# Editing a nanobody against a DUF721 domain-containing protein

Target, a DUF721 domain-containing protein from the Patescibacteria group (possibly one domain of it): MRNLSSLLERFAKILNKGSAVKENIAETVFNLAKVNLDPENIYLKNGVLEISASAPAKNEIRLKEEIIKTKLREVYKINISRVLYK

Starting nanobody (VHH): QVQLVESGGGLVQAGGSLRLSCAASGSISSIRTMGWYRQAPGKQRELVAAINVFGRTAYADSVKGRFTISRGNAKNTVYLQMNSLSVEDTAVYYCAAGRTTNPALLRLESKYDYWGQGTQVTVSS

Co-folded model of the target and the binder:
């Protein structure tokens, strides 16, 4: 089995669909906004993404909101219609 | 560039304890997970323990309950407390660092971009 790491990565995605969603959102936010958003402060329901974070962190994320939504859809197939900042 | 420097390895009797330290330096802002791998002679390198920036951990089954990974007060240091050591724990221990925080991915060696030179741990019976 070549590339065991890639195969395991795919299985981890499948096995942890709910928790993987929050982890993938947090990873995208870090890559694009440079903010360490804890997945436990992320809630996604019916396409509505709720983010709890410090005011500066929320501001950084808000500035990158559209590219974050685009990246989530393109890479992870996560569709976000609206983002709420708590 | 990130450099990882391990310390604390050495010779210890079975049943004893050792504490390994790893300090990261350089461009460390992208490091979000640090951990320890080990490689015994003739074996593949395997995860021992990892900890991410949020404090979530992963452990190899063979060390769970005996080893504890922790972060120092500064975000650039991790420790591995190794208790109840046996000869089967003899290996070169490597510090590793990467960008992922996903707990399901902490066991994947490919997610660690930076590696230390290793420190030898030898457990005598």
């Amino acid at each position: 089995m070549r590339n065991l790491s890639s195969l395991l990565e795919r299985f981890a995605k499948i096995l942890n669909k709910g928790s993987a969603v929050k982890e993938n959102i947090a990873e995208t936010v870090f890559n694009l906004a440079k903010v360490n958003l804890d997945p436990e402060n992320i809630y996604l329901k019916n396409g509505v993404l709720e983010i709890s974070a410090s005011a500066p962190a929320k501001n950084e994320i808000r500035l990158k909101e559209e590219i974050i939504k685009t990246k989530l859809r393109e890479v992870y197939k996560i569709n976000i219609s609206r983002v709420l900042y708590k | 560039q990130v450099q990882l420097v391990e310390s604390g390895g050495g010779l210890v009797q079975a049943g004893g304890s050792l504490r390994l330290s790893c300090a990261a330096s350089g461009s460390i802002s992208s490091i979000r997970t640090m951990g320890w791998y080990r490689q015994a002679p003739g074996k593949q390198r395997e995860l021992v323990a990892a900890i991410n920036v949020f404090g979530r951990t992963a452990y190899a089954d063979s060390v769970k309950g005996r080893f504890t990974i922790s972060r120092g007060n500064a975000k650039n240091t991790v420790y591995l407390q190794m208790n109840s050591l046996s000869v089967e724990d003899t290996a070169v221990y490597y510090c590793a660092a990467g960008r992922t925080t996903n707990p399901a991915l902490l066991r994947l060696e490919s997610k660690y971009d930076y590696w230390g030179q290793g420190t030898q741990v030898t457990v005598s019976s």

The target site combined helical residues (Glu23, Ala26, Glu27, Phe30, Asn31) with loop residues (Lys34 and Asn36 through Glu40). At the start, the binder's CDR1 met Glu27, Phe30 and Asn36, its CDR2 lay along Asn36 through Glu40, and its CDR3 reached Glu23. Numbering is sequential along each chain rather than by an antibody scheme.

All structures and outcomes were computed, and the verdicts describe predicted interface quality without experimental support. Each design was made by editing the incumbent, the best binder so far.

## Design 1

The CDR3 edits were Asn102 to Asp and Leu105 to Ile. Asn102 had rested against target Glu23, while Leu105 had no steady contact. The design was far inferior by the score and had no reliable pose. A new carboxylate beside Glu23 may have caused repulsion.

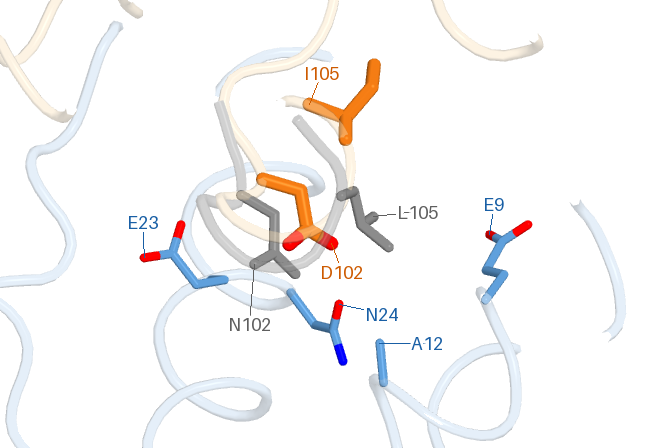
Asn102 to Asp and Leu105 to Ile laid onto the earlier pose, with old side chains gray, new ones orange, and target Glu9, Ala12, Glu23 and Asn24 blue. Here and below, any dashes link polar atoms that lie close in one sampled model; the text follows the consensus of the predictions, so the two can differ.

## Design 2

Arg32 to Leu (CDR1) and Arg56 to Tyr (CDR2) removed two positive charges. Arg32 had formed a salt bridge with target Glu27, packed against Phe30 and hydrogen-bonded to Asn36. Arg56 had formed salt bridges with target Asp38 and Glu40. By the score, the result was inferior. Its placement was uncertain, plausibly because it complemented the acidic site less well.

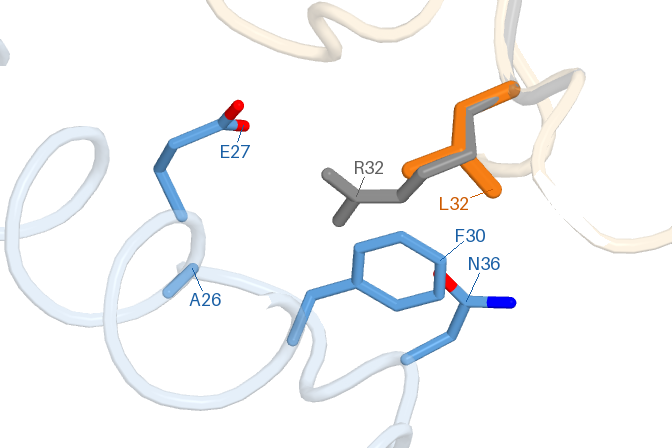
Arg32 to Leu on the earlier pose, with target Glu27, Phe30 and Asn36.

## Design 3

This design combined Ser29 to Thr, Phe54 to Ile and Lys111 to Asp. Phe54, in CDR2, had lain against target Asn36, Leu37, Asp38 and Pro39. Ser29 had grazed target Phe30, and Lys111 had no steady partner. The combination proved far inferior, with no dependable pose. A branched side chain may have covered the loop less well than a flat ring.

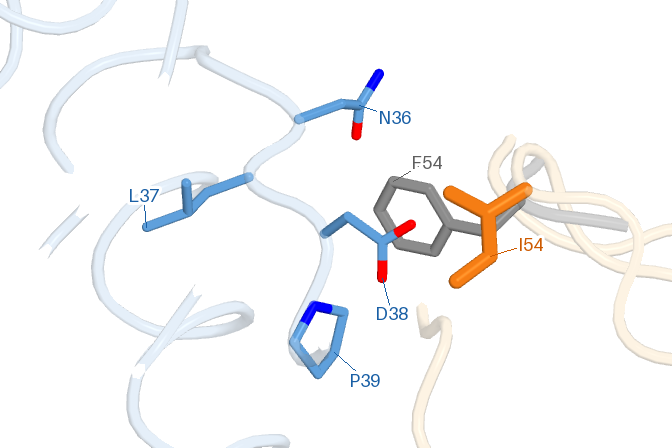
Phe54 to Ile on the earlier pose, with target Asn36 through Pro39.

## Design 4

Phe54 to His changed the ring lying on the target loop, and Pro103 to Arg changed a CDR3 residue that brushed target Glu23. The score rated the design inferior. No clear pose emerged, perhaps because histidine offered a smaller, more polar packing surface.

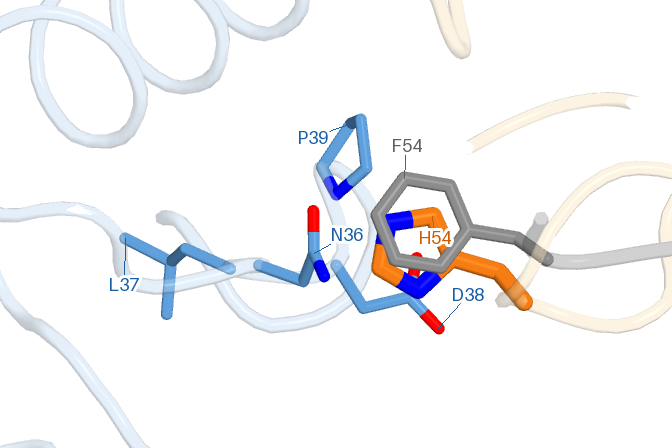
Phe54 to His, with target Asn36 through Pro39.

## Design 5

The edits were Val53 to Leu, Phe54 to Ser and Ala104 to Ser. Val53 had packed against target Asn36, alongside Phe54, while Ala104 had no lasting contact. This design was far inferior by the score and could not be placed reliably. Losing the large ring was a likely contributor.

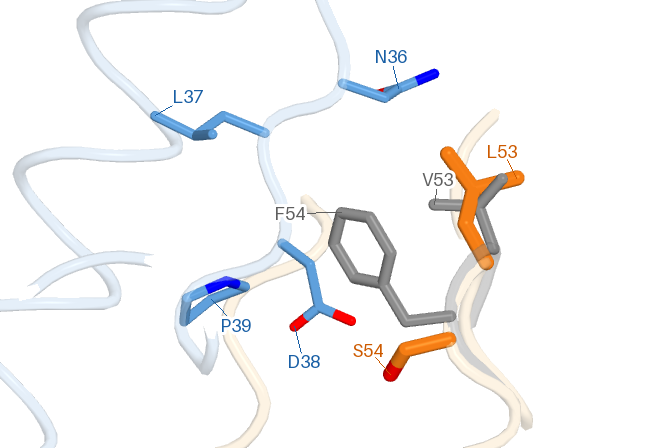
Phe54 to Ser and Val53 to Leu on the earlier pose, with target Asn36 through Pro39.

## Design 6

Ile28 to Thr, Arg32 to Pro and Thr100 to Gly came together. Only Arg32 had steady contacts, with target Glu27, Phe30 and Asn36. The result was inferior to the incumbent, and its pose was uncertain. Proline restricts a backbone and glycine loosens it, so this particular combination may have reshaped CDR1 and CDR3 unfavorably.

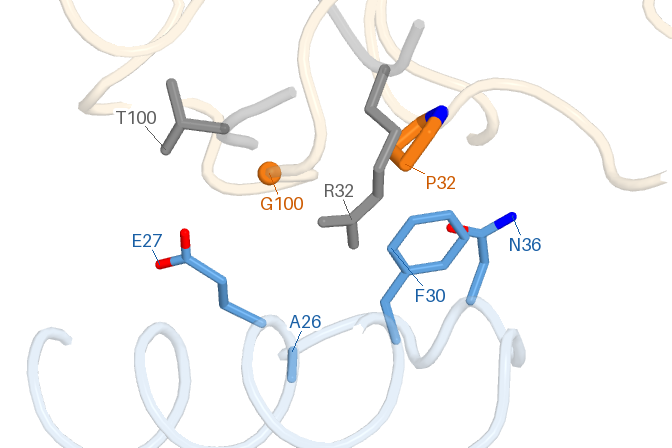
Arg32 to Pro and Thr100 to Gly, with target Glu27, Phe30 and Asn36.

## Design 7

Phe54 to Tyr added a hydroxyl to the ring on the target loop, while Asn102 to Leu and Pro103 to Asn changed two residues beside target Glu23. By the score, the design was far inferior. It gave no trustworthy pose. The hydroxyl may have fitted poorly, or leucine may have deprived Glu23 of a polar neighbor.

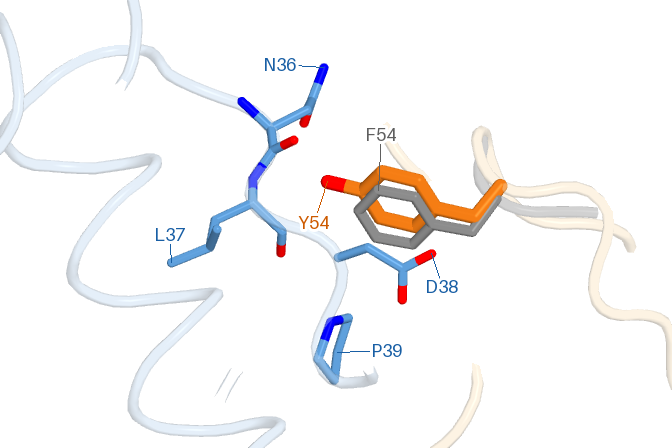
Phe54 to Tyr on the earlier pose, with target Asn36 through Pro39.

## Design 8

The edits were Arg32 to Phe, Val53 to Ile and Pro103 to Leu. On the target, Arg32 had engaged Glu27, Phe30 and Asn36, Val53 had met Asn36, and Pro103 had skimmed Glu23. The design came out far inferior, without a settled pose. These bulky hydrophobic groups possibly suited their largely polar surroundings poorly.

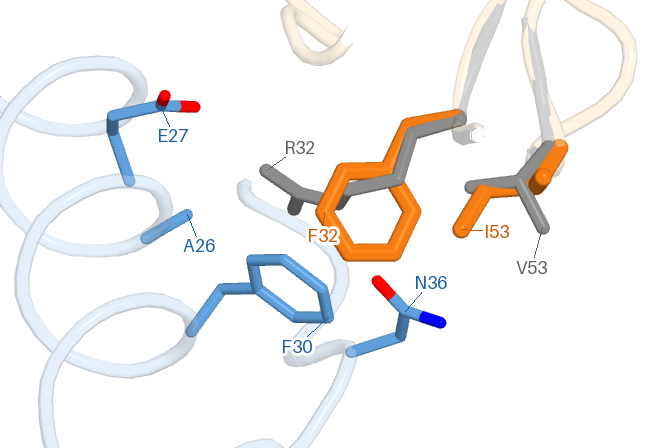
Arg32 to Phe and Val53 to Ile on the earlier pose, with target Glu27, Phe30 and Asn36.

## Design 9

Ser29 to Asn, Arg32 to Met, Phe54 to Asn and Pro103 to His spanned all three CDRs. Arg32 and Phe54 had engaged the target's helix and loop, while the others touched only lightly. The score marked this design as far inferior. Its placement was unresolved, probably because two well-connected side chains went at once.

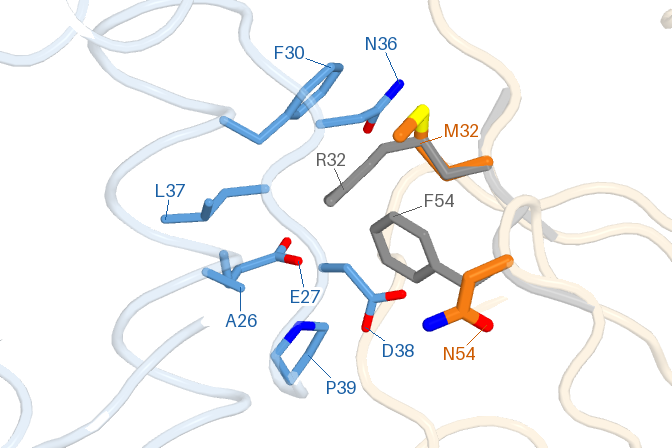
Phe54 to Asn and Arg32 to Met on the earlier pose, with target Glu27, Phe30 and Asn36 through Pro39.

## Design 10

Ser29 to Phe in CDR1 accompanied Arg99 to Ser, Thr100 to Ser and Lys111 to Arg in CDR3. Ser29 had grazed target Phe30, Arg99 had grazed Phe30 and Asn31, and the others had no steady contact. The design was superior by the score and became the incumbent, carrying all four edits forward.

Phe29 now packed against target Phe30 and Lys34, whose ring and long aliphatic stem suit an aromatic neighbor. The edited CDR3 residues made no steady contacts, so Phe29 was the likeliest contributor, though it was not tested alone.

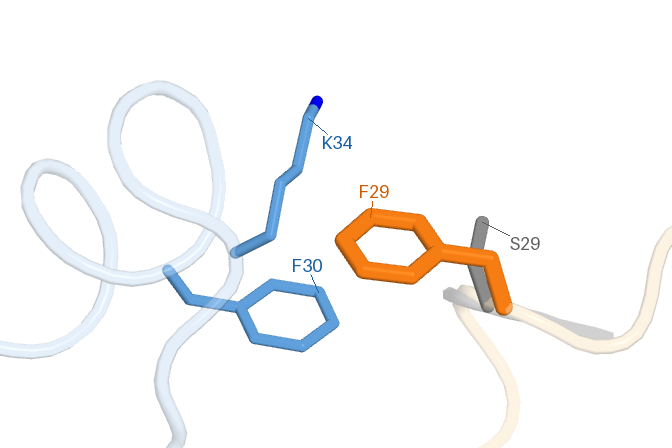
Ser29 to Phe, with the old binder laid onto the new pose beside target Phe30 and Lys34.

## Design 11

Binder Ser30 to Lys was paired with Ala104 to Val. Ser30 had lightly touched target Phe30, and Ala104 had no regular partner. The pair was inferior to the new incumbent and yielded no reliable pose. The sparse earlier contacts did not explain this.

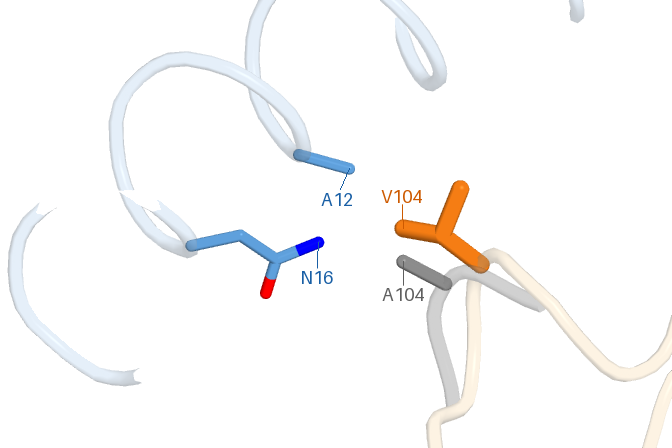
Ala104 to Val on the earlier pose, with target Ala12 and Asn16.

## Design 12

Phe54 to Asn and Arg56 to Asn replaced the ring on target Asn36 through Pro39 and the charge paired with Asp38 and Glu40. The outcome was far inferior by the score, with no clear placement. Short, neutral amides could probably reproduce neither the broad packing nor the charge pairing.

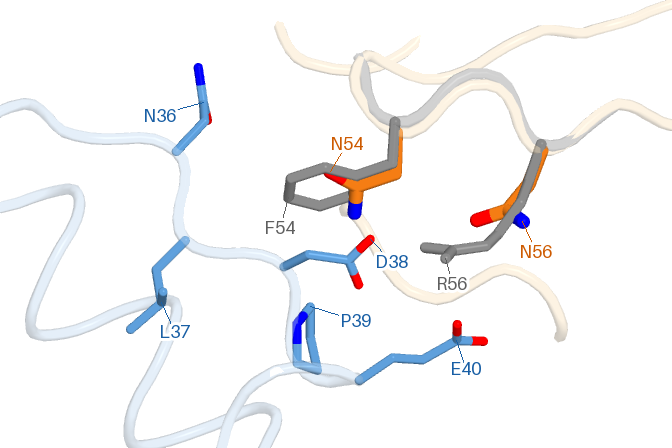
Phe54 to Asn and Arg56 to Asn on the earlier pose, with target Asn36 through Glu40.

## Design 13

The edits were Phe29 to Glu, Arg32 to Val and Phe54 to Gln. Phe29 had rested on target Phe30 and Lys34, and Phe54 on the loop. In this incumbent, Arg32 contacted target Phe30 and Asn36 but no longer bridged to Glu27. The design ranked far inferior and lacked a dependable pose. Trading two rings for polar chains likely cost packing, and glutamate added negative charge near an acidic site.

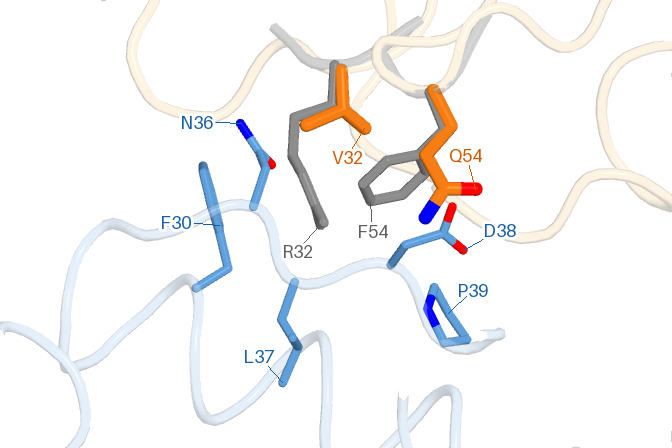
Phe54 to Gln and Arg32 to Val on the earlier pose, with target Phe30 and Asn36 through Pro39.

## Design 14

Binder Ser30 to Thr joined Phe54 to Ile and Arg56 to Leu. Ser30 had brushed target Phe30, while the CDR2 pair had covered Asn36 through Glu40. By the score, this was far inferior. The pose was uncertain, and leucine's inability to form salt bridges may have compounded the loss of the ring.

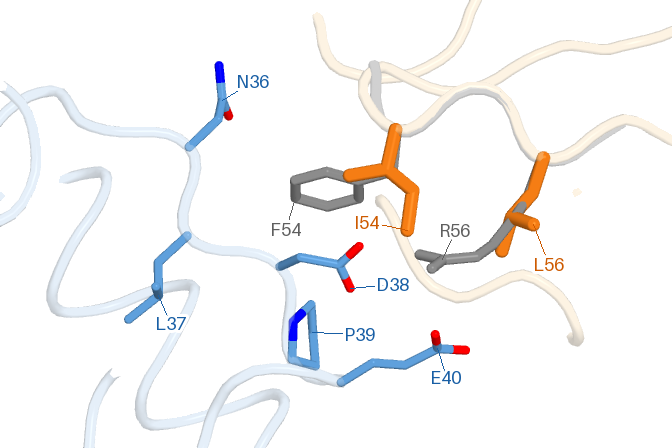
Phe54 to Ile and Arg56 to Leu on the earlier pose, with target Asn36 through Glu40.

## Design 15

Arg56 to Tyr replaced the partner of target Asp38 and Glu40, and Asn102 to Tyr replaced the neighbor of target Glu23. The design was far inferior to the incumbent and could not be placed with confidence. Bulky neutral rings presumably matched these acidic patches less well.

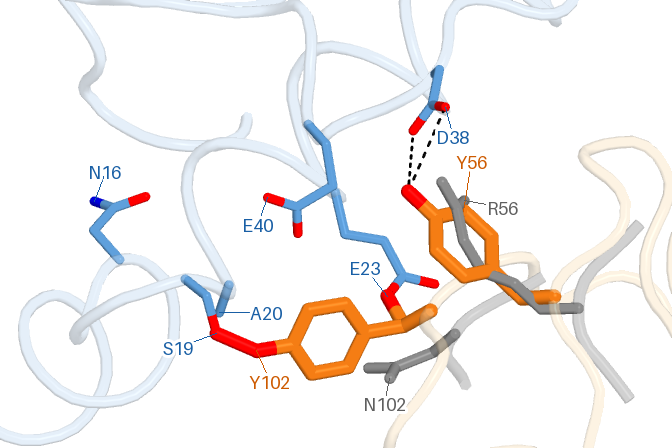
Asn102 to Tyr and Arg56 to Tyr, with target residues including Glu23, Asp38 and Glu40.

## Design 16

Ile31 to Phe and Arg32 to Pro in CDR1 came with Ser110 to Asp in CDR3. Only Arg32 had steady contacts, packing against target Phe30 and hydrogen-bonding to Asn36. The score rated this design superior, and all three edits passed into the incumbent.

The pose shifted. Pro32 packed against target Phe30, Phe31 grazed Asn36, and Asp110 had no steady partner. The backbone of binder Ser30 now hydrogen-bonded to target Asn36, Ser99 met Phe30, and Thr101 hydrogen-bonded to Glu23. Binder Arg56 lost its bridge to Asp38 and its packing against Glu40. A reshaped CDR1 may have let the backbone take over arginine's hydrogen bond. Since proline also appeared in the inferior design 6, its effect probably depended on the surrounding sequence.

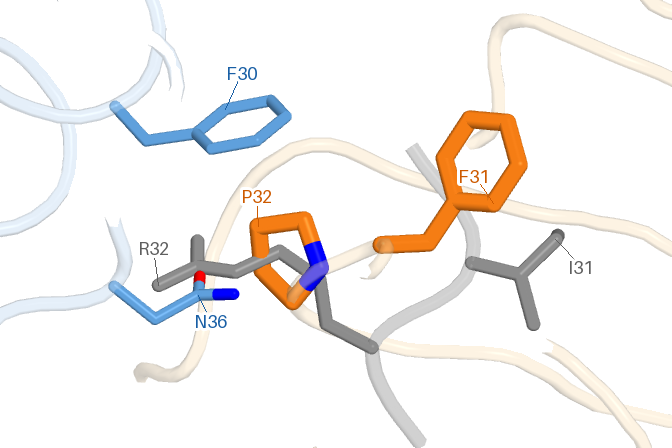
Arg32 to Pro and Ile31 to Phe, with target Phe30 and Asn36.

## Design 17

Thr57 to Ile in CDR2 and Tyr112 to Val in CDR3 changed residues without steady target contacts. The design was far superior by the score and became the incumbent with both edits.

Neither new side chain made a steady contact either. However, binder Arg56 regained its bridge to target Asp38 and its packing against Glu40, and Thr101 settled against Pro39. Target Glu23 lost hydrogen bonds from Thr101 and the Asn102 backbone. The benefit was probably indirect, through the positioning of the binder's loops, and could not be assigned to either edit.

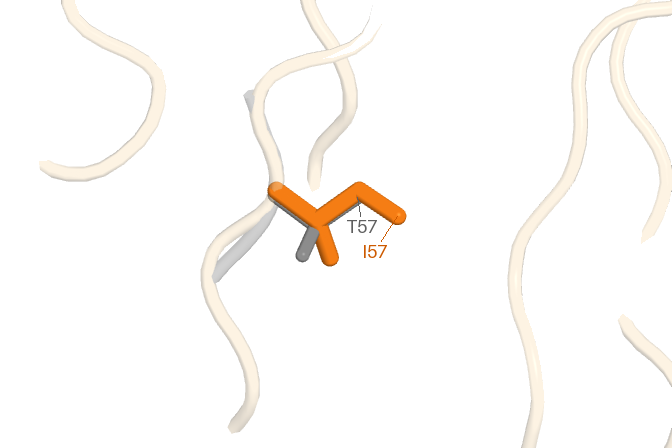
Thr57 to Ile, with the old binder laid onto the new pose and no target residue near enough to draw.

## Design 18

The edits were Pro32 to Leu, Phe54 to Lys and Ser100 to Lys. On the target, Pro32 had met Phe30, Phe54 had covered Asn36 through Asp38, and Ser100 had skimmed Glu27. The result was far inferior, with no reliable pose. Added positive charge apparently could not make up for the altered packing, even on this acidic surface.

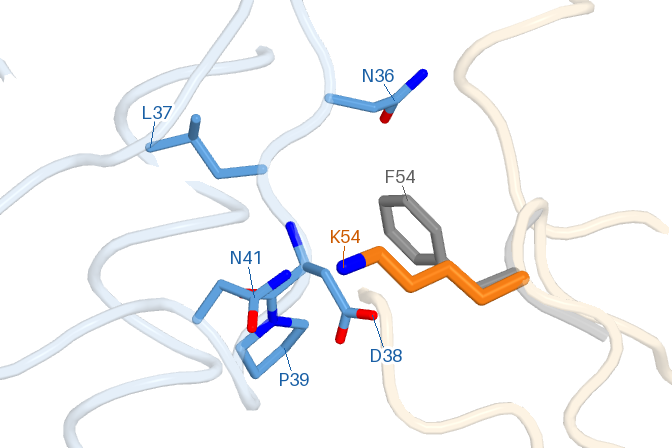
Phe54 to Lys on the earlier pose, with target Asn36 through Pro39 and Asn41.

## The final design

Design 17 was the best overall, carrying the edits of designs 10, 16 and 17. It was far superior to the start by the score, and its interface was predicted with confidence.

Final sequence: QVQLVESGGGLVQAGGSLRLSCAASGSIFSFPTMGWYRQAPGKQRELVAAINVFGRIAYADSVKGRFTISRGNAKNTVYLQMNSLSVEDTAVYYCAAGSSTNPALLRLEDRVDYWGQGTQVTVSS

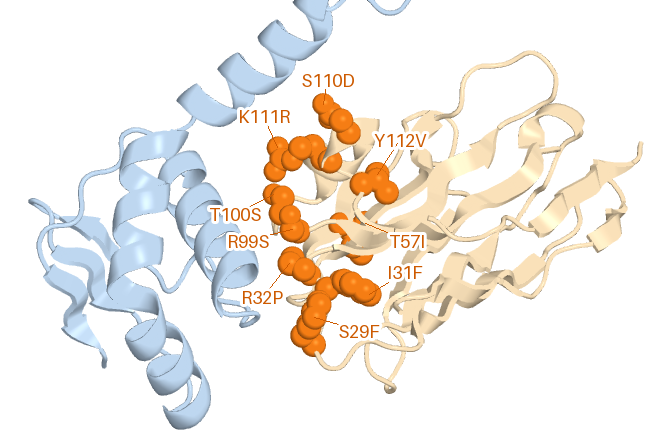
The whole final complex, with the target pale blue, the binder pale orange and side chains that differ from the start as orange spheres.

## What this target wants

Along the target's loop, the predictions favored binder Val53 against Asn36, the flat ring of Phe54 across Asn36 through Asp38, and the long, positive Arg56 bridging Asp38 and Glu40. The Ser30 backbone added a hydrogen bond to Asn36, and Thr101 rested on Pro39.

Around target Phe30, they favored packing from an aromatic Phe29 and the compact Pro32 and Ser99. The helical acids took polar or positive partners: binder Asn102 hydrogen-bonded to Glu23, while Glu27 received a hydrogen bond from Ser99 and a salt bridge from Arg111. Outside the contact surface, the pair Ile57 and Val112 was also favored.

The predictions disfavored every design that replaced Val53, Phe54, Arg56 or Asn102, although those edits never came alone. On that evidence, they favor keeping these residues and avoiding a loss of the ring at 54, a neutral side chain at 56, or an acidic or bulky hydrophobic one at 102.